# Side-chain replacements in a nanobody against Enhancer of rudimentary homolog

The target is Enhancer of rudimentary homolog from Chlorellaceae: MSLEDKRHTIVLLQTGRDKSSRTFSDFDSTADALTGICSMYEKLLRELNPHLAEMTYELDDLFAYLDRLPEVSMLIYDPSLDAYTPHTRAWVKKAALAQLQGLAAPMR

The starting nanobody, numbered sequentially along its chain, is: DVQLQASGGGSVQAGGSLRLSCVASQNVSRFLILGWYRQVPGSQRERVALIFLDDPQYAGSVEGRFTISRDNAKNSIYLQMNNLKPEDSAVYYCRAHTGLTYWGQGTQVTVSS

Computed backbone of the complex, before any changes:
Amino acid sequence: MSLEDKRHTIVLLQTGRDKSSRTFSDFDSTADALTGICSMYEKLLRELNPHLAEMTYELDDLFAYLDRLPEVSMLIYDPSLDAYTPHTRAWVKKAALAQLQGLAAPMR
Amino acid sequence: DVQLQASGGGSVQAGGSLRLSCVASQNVSRFLILGWYRQVPGSQRERVALIFLDDPQYAGSVEGRFTISRDNAKNSIYLQMNNLKPEDSAVYYCRAHTGLTYWGQGTQVTVSS
Repeated sequence: MSLEDKRHTIVLLQTGRDKSSRTFSDFDSTADALTGICSMYEKLLRELNPHLAEMTYELDDLFAYLDRLPEVSMLIYDPSLDAYTPHTRAWVKKAALAQLQGLAAPMR
Repeated sequence: DVQLQASGGGSVQAGGSLRLSCVASQNVSRFLILGWYRQVPGSQRERVALIFLDDPQYAGSVEGRFTISRDNAKNSIYLQMNNLKPEDSAVYYCRAHTGLTYWGQGTQVTVSS
């Protein structure tokens, strides 16, 4: 198990126009954080389709969802710096793609 | 079941304009995502423009040239394509999605230099 897979990650979100919709969540790894982001969109789809047994979506739909949010970013702990490094929405989208394709999260 | 009918394709010279239409068999306001995609033979289908709820989004290659819109009264979505380039030549498909995906049959756009 790689120590890089365990980098503590903070997800920063604003989901609506009101600043009260600002949240942050922490995760034991970047992979878990990326899974958490996908789950947000999946939860929206479940709420809109409460009677649908199976749902599908394209990765591009997730990206469209993320692009509507006023804020999406990550802070990832880098042990070589003993600090969190910031990652933009564009990075988060690339990393989500890589994870769904079975690739490691991209390096900064 | 939702049926989508795309139309409005054709041949134009570079710099010209076309307007694509897509008529749905159901109320388009019920869909989370309404969009236009295009495909060149031998390539994957790619996103051109979509409306997520009320917010339009565009591929970088078409931003500023194409405009997506919706007319709920006519159960239709449109793609106004201005300043067309040869690389815009493709079959254009409309799409509706809110947990299940529905595709139109496509309409050919051909832009000559």

All structures and binding effects described here come from prediction, not from measurement.

Mutant 1. With Q57W+R95Y+G99L applied, predicted binding is greatly reduced, and the starting design stays. There, binder Q57 in CDR2 hydrogen-bonds to the backbone of target A64. In CDR3, R95 forms a salt bridge with target D61, and G99 makes a backbone-to-backbone hydrogen bond with target T56. The bulky replacements could disturb any of these, but the mutant has no reliable pose to show which.

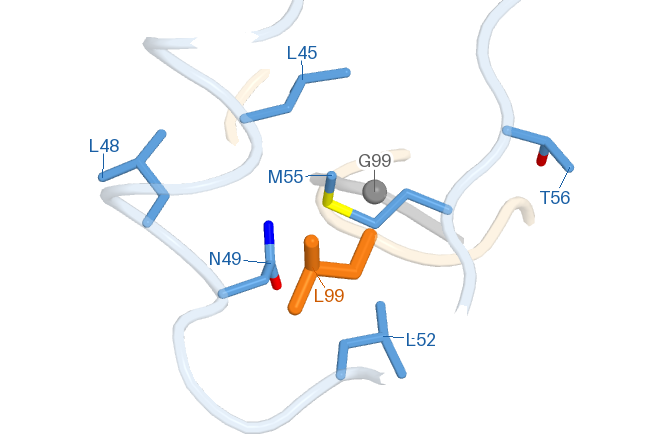
G99L overlaid on the earlier pose near target N49, M55 and T56, with the close-up colours of gray for old side chains, orange for new ones and blue for the target. Dashes in these pictures mark polar contacts in a single prediction; the text follows the consensus of the predictions, so the two can differ.

Mutant 2. For I33H+G99S+L100Y, binding is expected to fall far below that of the best design so far. Binder I33 in CDR1 normally rests against target D61, and L100 in CDR3 against target L52. No dependable complex emerges. Glycine allows backbone shapes that other residues resist, so even serine might strain the T56 pairing, though the other replacements could equally be responsible.

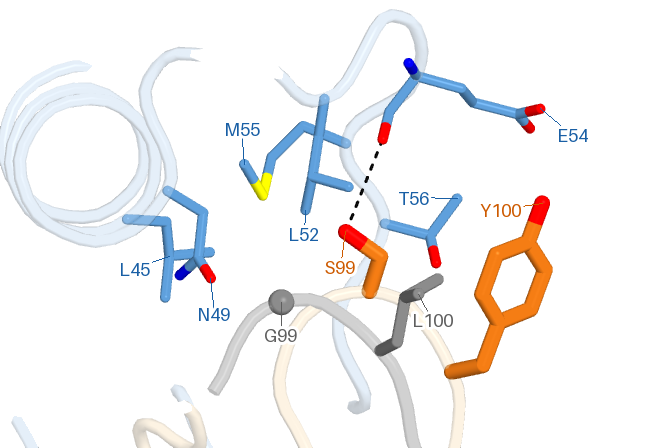
G99S+L100Y near target L52, M55 and T56.

Mutant 3. What F52A produces is much weaker predicted binding. The ring of binder F52 in CDR2 lies against the target's helical residues Y41, A64, Y65 and R68, while its backbone hydrogen-bonds to R68. Alanine's methyl group cannot cover that surface. This replacement alone leaves no credible pose, suggesting that the ring is an anchor.

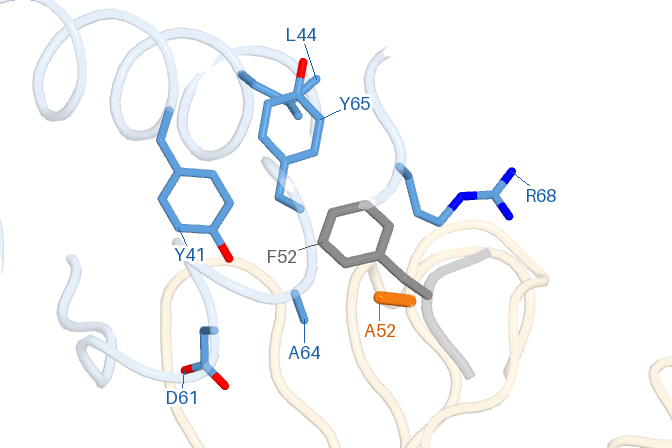
F52A beside target Y41, A64, Y65 and R68.

Mutant 4. The binder carrying I33F+R95V is predicted to underperform the best design so far by a wide margin. Both original side chains meet target D61. Valine cannot form arginine's salt bridge, and phenylalanine may crowd the acid, either of which could explain why the complex becomes uncertain.

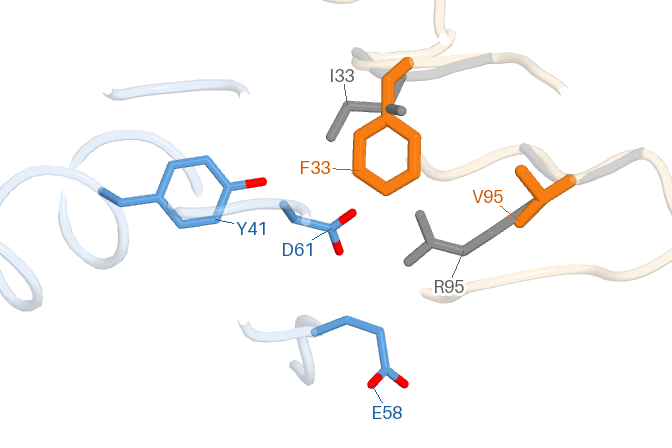
I33F+R95V overlaid on the earlier pose near target Y41, E58 and D61.

Mutant 5. In this binder, F52R sharply reduces modelled binding and gives no trustworthy pose. Arginine is long, but it brings positive charge to a largely hydrophobic patch bordered by target R68. Read alongside F52A, this suggests that the position needs nonpolar bulk.

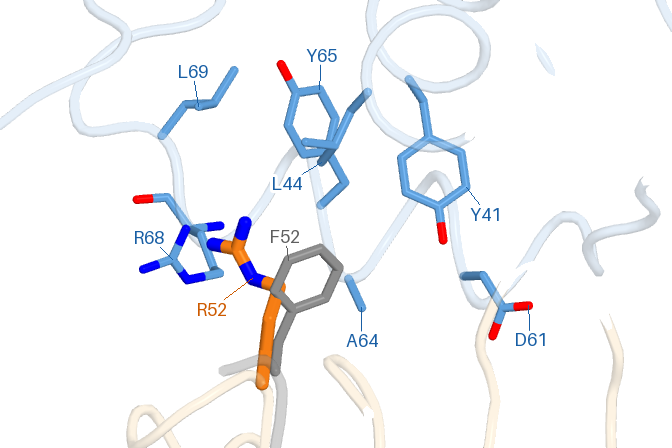
F52R overlaid on the earlier pose near target Y41, Y65 and R68.

Mutant 6. With T101I applied, predicted binding is enhanced, and the replacement is carried forward. Binder T101 in CDR3 has no consistent target contact, whereas isoleucine lies against the loop residues T56, Y57 and E58. Exchanging a hydroxyl for more hydrocarbon probably helps seat CDR3. Consistent with that, binder R95 gains a salt bridge to target E58, and binder H97 now hydrogen-bonds to target Y41 and touches D61.

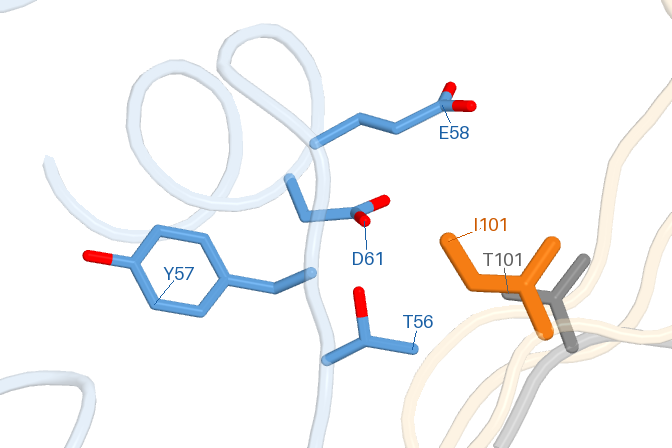
T101I beside target T56, Y57 and E58.

Mutant 7. For L53R+H97T, binding is expected to increase over the best design so far, and both replacements are kept. The contacts do not readily explain this. Binder R53 in CDR2 places a like charge near target R68, where leucine had packed. T97 only grazes target T56 and D61, giving up histidine's hydrogen bond to Y41 and its contacts with L45 and Y57. Elsewhere, binder R47 settles against target D60 and binder T98 against L48, so a small repositioning may compensate.

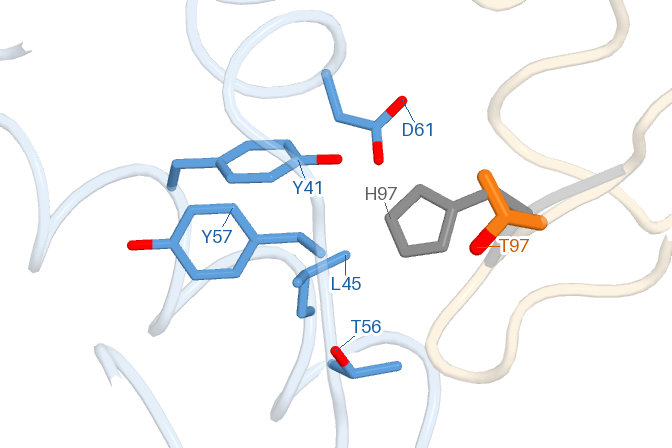
H97T near target Y41, L45, T56, Y57 and D61.

Mutant 8. What R53L+T98L produces is far weaker predicted binding, with no convincing pose. Binder T98 in CDR3 touches target L48 and hydrogen-bonds through its backbone to N49. Leucine at 53 was accommodated earlier, so suspicion falls on a larger hydrophobe crowding position 98, although this pair cannot prove it.

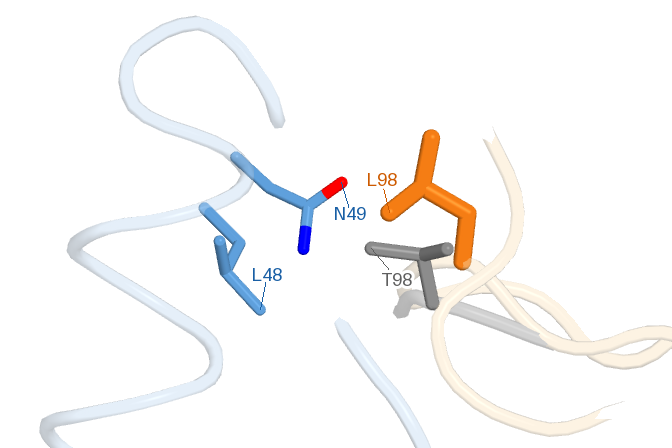
T98L overlaid on the earlier pose beside target L48 and N49.

Mutant 9. The binder carrying G99A+L100F is predicted to fall well short of the best design so far and cannot be placed reliably. These modest replacements affect the stretch of CDR3 that meets target T56 and L52. Either an added methyl at 99 or a rigid ring at 100 may be too much for that close approach.

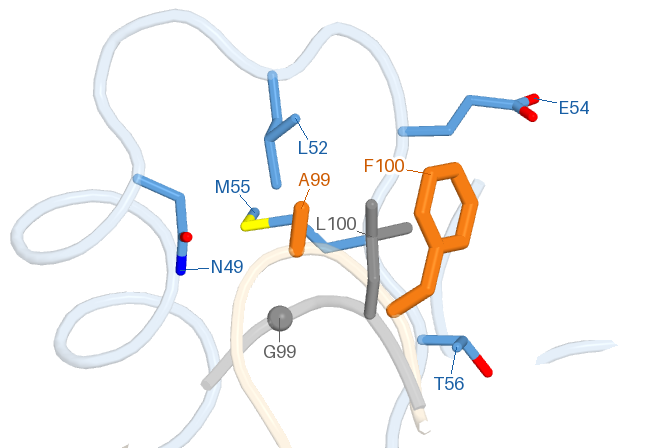
G99A+L100F overlaid on the earlier pose near target L52, M55 and T56.

Mutant 10. In this binder, Q57F+G99F+I101G greatly reduces computed binding and leaves the pose unresolved. Phenylalanine at 57 cannot supply glutamine's hydrogen bond to target A64, and at 99 it adds bulk beside the T56 backbone. Glycine at 101 removes the side chain that lies on target T56 and E58. Their separate costs are unknown.

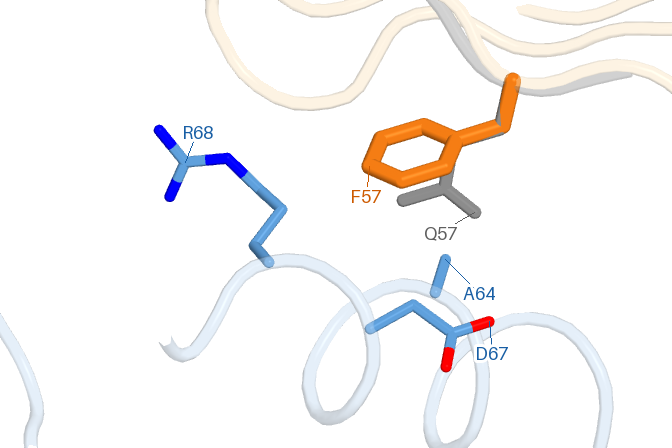
Q57F overlaid on the earlier pose near target A64, D67 and R68.

Mutant 11. With D54E applied, predicted binding is roughly maintained, and D54 stays. Neither acid makes a lasting target contact from this CDR2 position, which probably explains why the extra length matters little. Binder F52 regains a backbone hydrogen bond to target R68 without evident benefit.

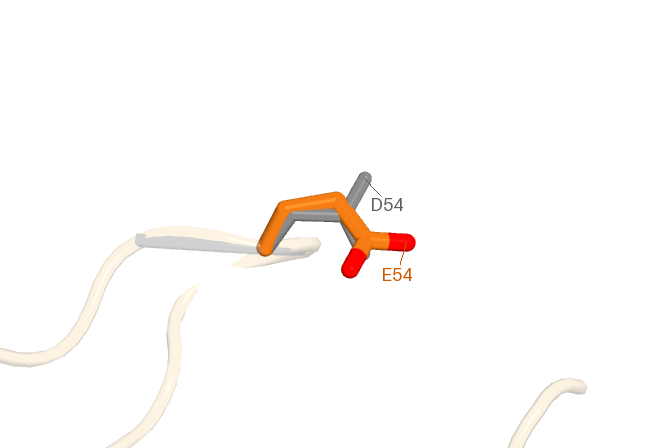
D54E, with no target residue close enough to be drawn.

Mutant 12. For R53Y+T98R+G99K, binding is expected to drop steeply relative to the best design so far. Tyrosine removes the like charge near target R68, but two long, positive side chains enter CDR3 where its backbone bonds to target N49 and T56. Crowding there is plausible, though no secure pose is available to check.

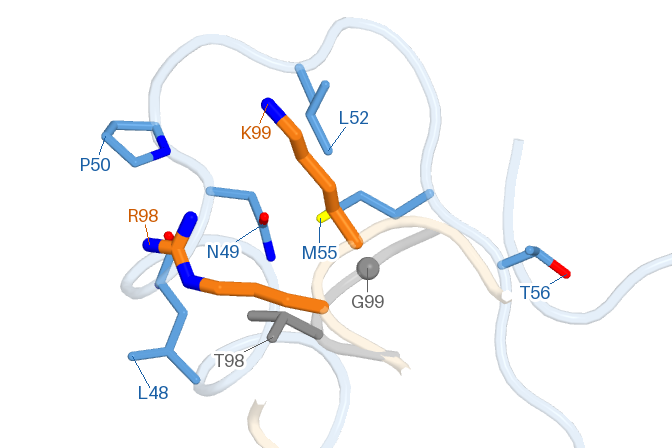
T98R+G99K overlaid on the earlier pose near target L48, N49 and T56.

Mutant 13. What D55Q+Q57F+I101R produces is much weaker modelled binding and an uncertain complex. Neutral glutamine cannot preserve the salt bridge from binder D55 in CDR2 to target R68. The side-chain hydrogen bond to target A64 is also forfeited, and a charged group replaces isoleucine against the target loop. Any of these could contribute.

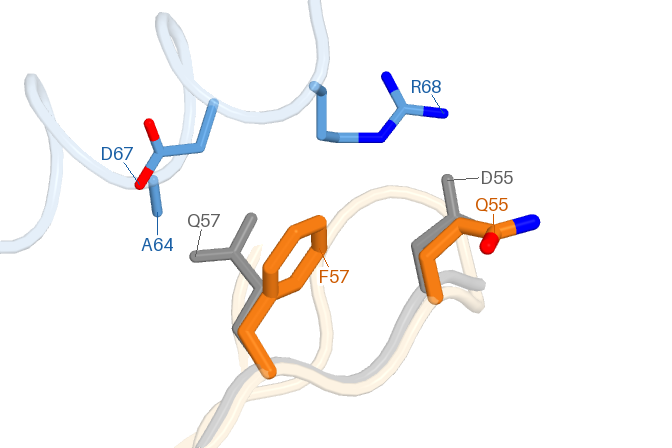
D55Q+Q57F overlaid on the earlier pose near target A64, D67 and R68.

Mutant 14. The binder carrying F52L+R53K is predicted to underperform the best design so far, while keeping a defined pose. Its leucine still meets target A64, Y65 and R68 but misses Y41, and its lysine lies against R68. Binder Y37 loses a hydrogen bond to target D60, binder R47 trades packing on D60 for a backbone hydrogen bond, and binder T98 leaves target L48. Leucine seems a partial substitute for the ring, although lysine may share the cost.

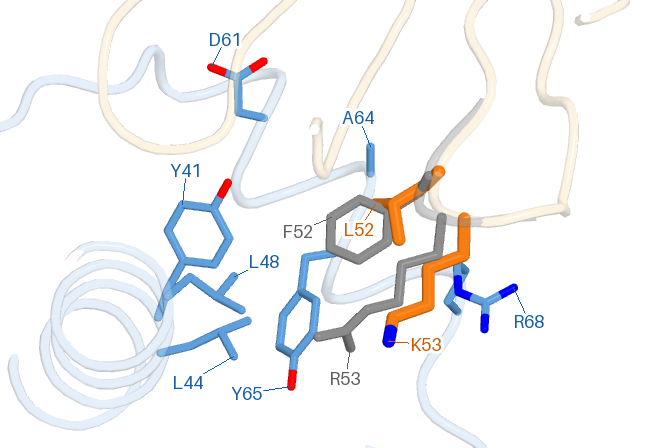
F52L+R53K near target Y41, A64, Y65 and R68.

Mutant 15. In this binder, I33P+R95I severely reduces predicted binding, and no reliable pose remains. Isoleucine cannot replace the salt bridges from binder R95 to target E58 and D61, while proline may distort CDR1 beside D61. Every R95 replacement tried fares badly, but always in company with other changes.

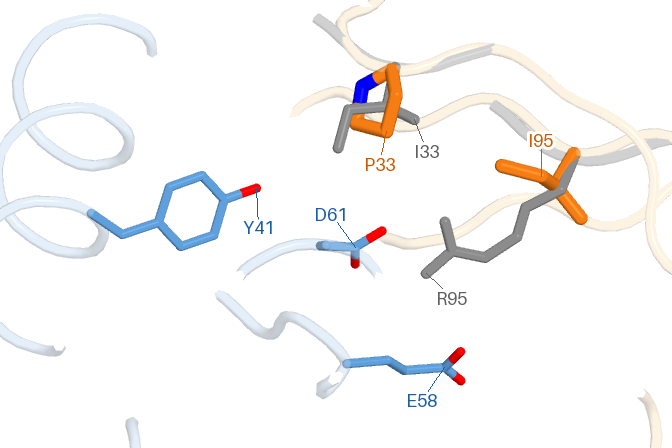
I33P+R95I overlaid on the earlier pose near target Y41, E58 and D61.

Mutant 16. With R30D+L50N+T98N applied, predicted binding is enhanced, and all three are carried forward. Binder N98 gives up threonine's contact with target L48, but keeps the backbone hydrogen bond to N49 and adds one through its amide. Binder position 30 in CDR1 has no stable contact before or after, and N50 in CDR2 only brushes target A64, where leucine had packed. The amide bond is the most visible explanation, but it is not isolated.

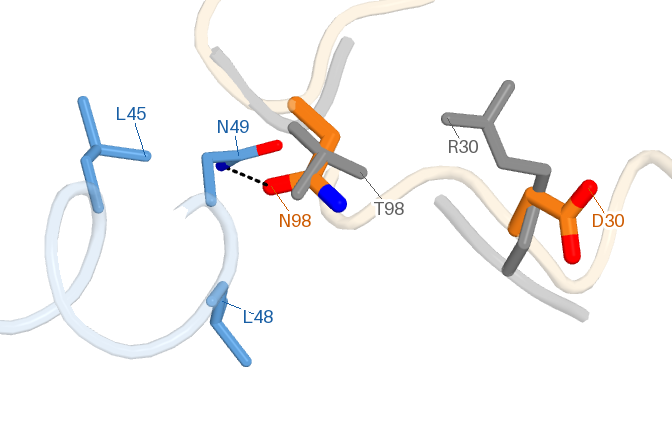
R30D+T98N, with target L45, L48 and N49 drawn.

Mutant 17. For T97H+N98T+I101T, binding is expected to decrease relative to the best design so far. These reversions restore the starting CDR3. Histidine again meets target L45 and Y57 and bonds to the T56 backbone, and binder L32 regains target L44. However, the side-chain bond to target N49, the packing from position 101 and the R95 bridge to target E58 all disappear. Those losses apparently outweigh the gains, in keeping with mutant 6.

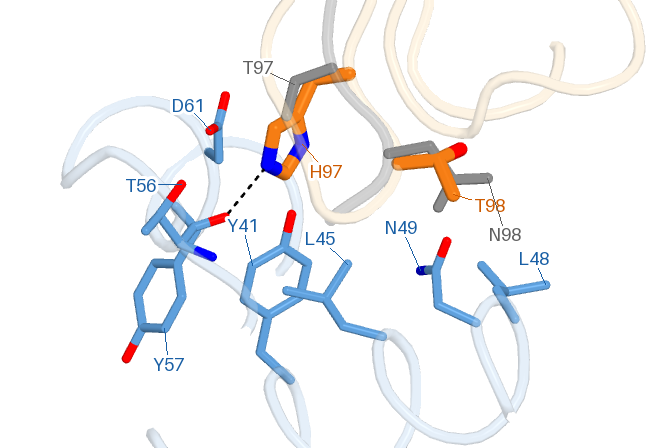
T97H+N98T near target L45, N49, T56 and Y57.

Mutant 18. What R53Y produces is essentially unaltered predicted binding, so R53 stays. Tyrosine lies against target R68 and removes the like-charge pairing, yet brings no clear advantage. That repulsion may therefore be mild, and the loss in mutant 12 more likely stems from its CDR3 replacements.

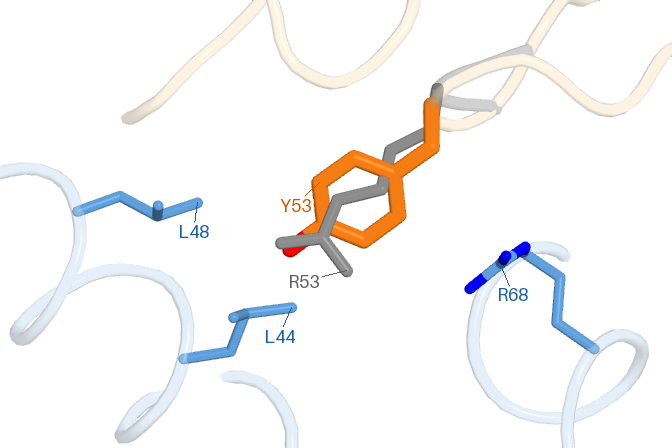
R53Y near target L44, L48 and R68.

The best design overall is mutant 16, which carries R30D+L50N+L53R+H97T+T98N+T101I. It has a confidently modelled interface and is predicted to bind far better than the starting design.

Its sequence is: DVQLQASGGGSVQAGGSLRLSCVASQNVSDFLILGWYRQVPGSQRERVANIFRDDPQYAGSVEGRFTISRDNAKNSIYLQMNNLKPEDSAVYYCRATNGLIYWGQGTQVTVSS

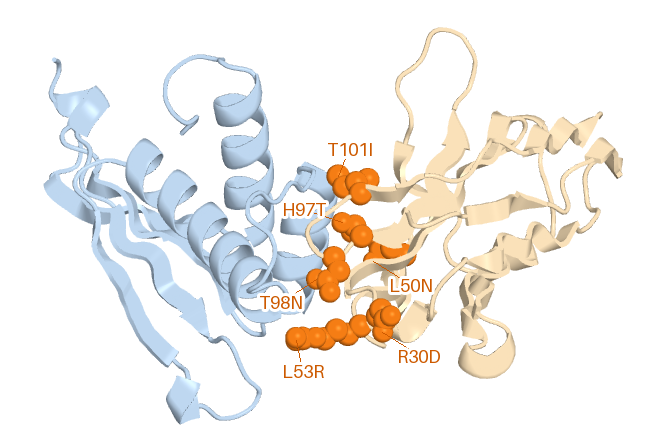
The whole final complex, with the target pale blue, the binder pale orange and side chains that differ from the start as orange spheres.

Against the target's helices, the predictions favor hydrophobic cover with well-placed polar partners. Binder F52 supplies a large nonpolar ring over target Y41, A64, Y65 and R68, with binder L32 on Y41 and L48 and binder I33 on D61. Around them, the favored design keeps a positive R95 for target E58 and D61, an acidic D55 for R68, and hydrogen bonds from Q57 to the A64 backbone and from framework Y37 to D60.

Along the target's loop, the predictions favor an amide at binder 98 for N49, glycine at 99 for the T56 backbone, leucine at 100 for L52, and isoleucine at 101 for T56, Y57 and E58. Binder positions 53 and 54 tolerate the alternatives tested singly.

The clearest thing to avoid is a tiny or positively charged residue at binder 52. The predictions also disfavor removing the charges at 55 and 95, replacing I33, Q57 or G99, and adding large side chains at 98 or 100, although those warnings rest on combined replacements.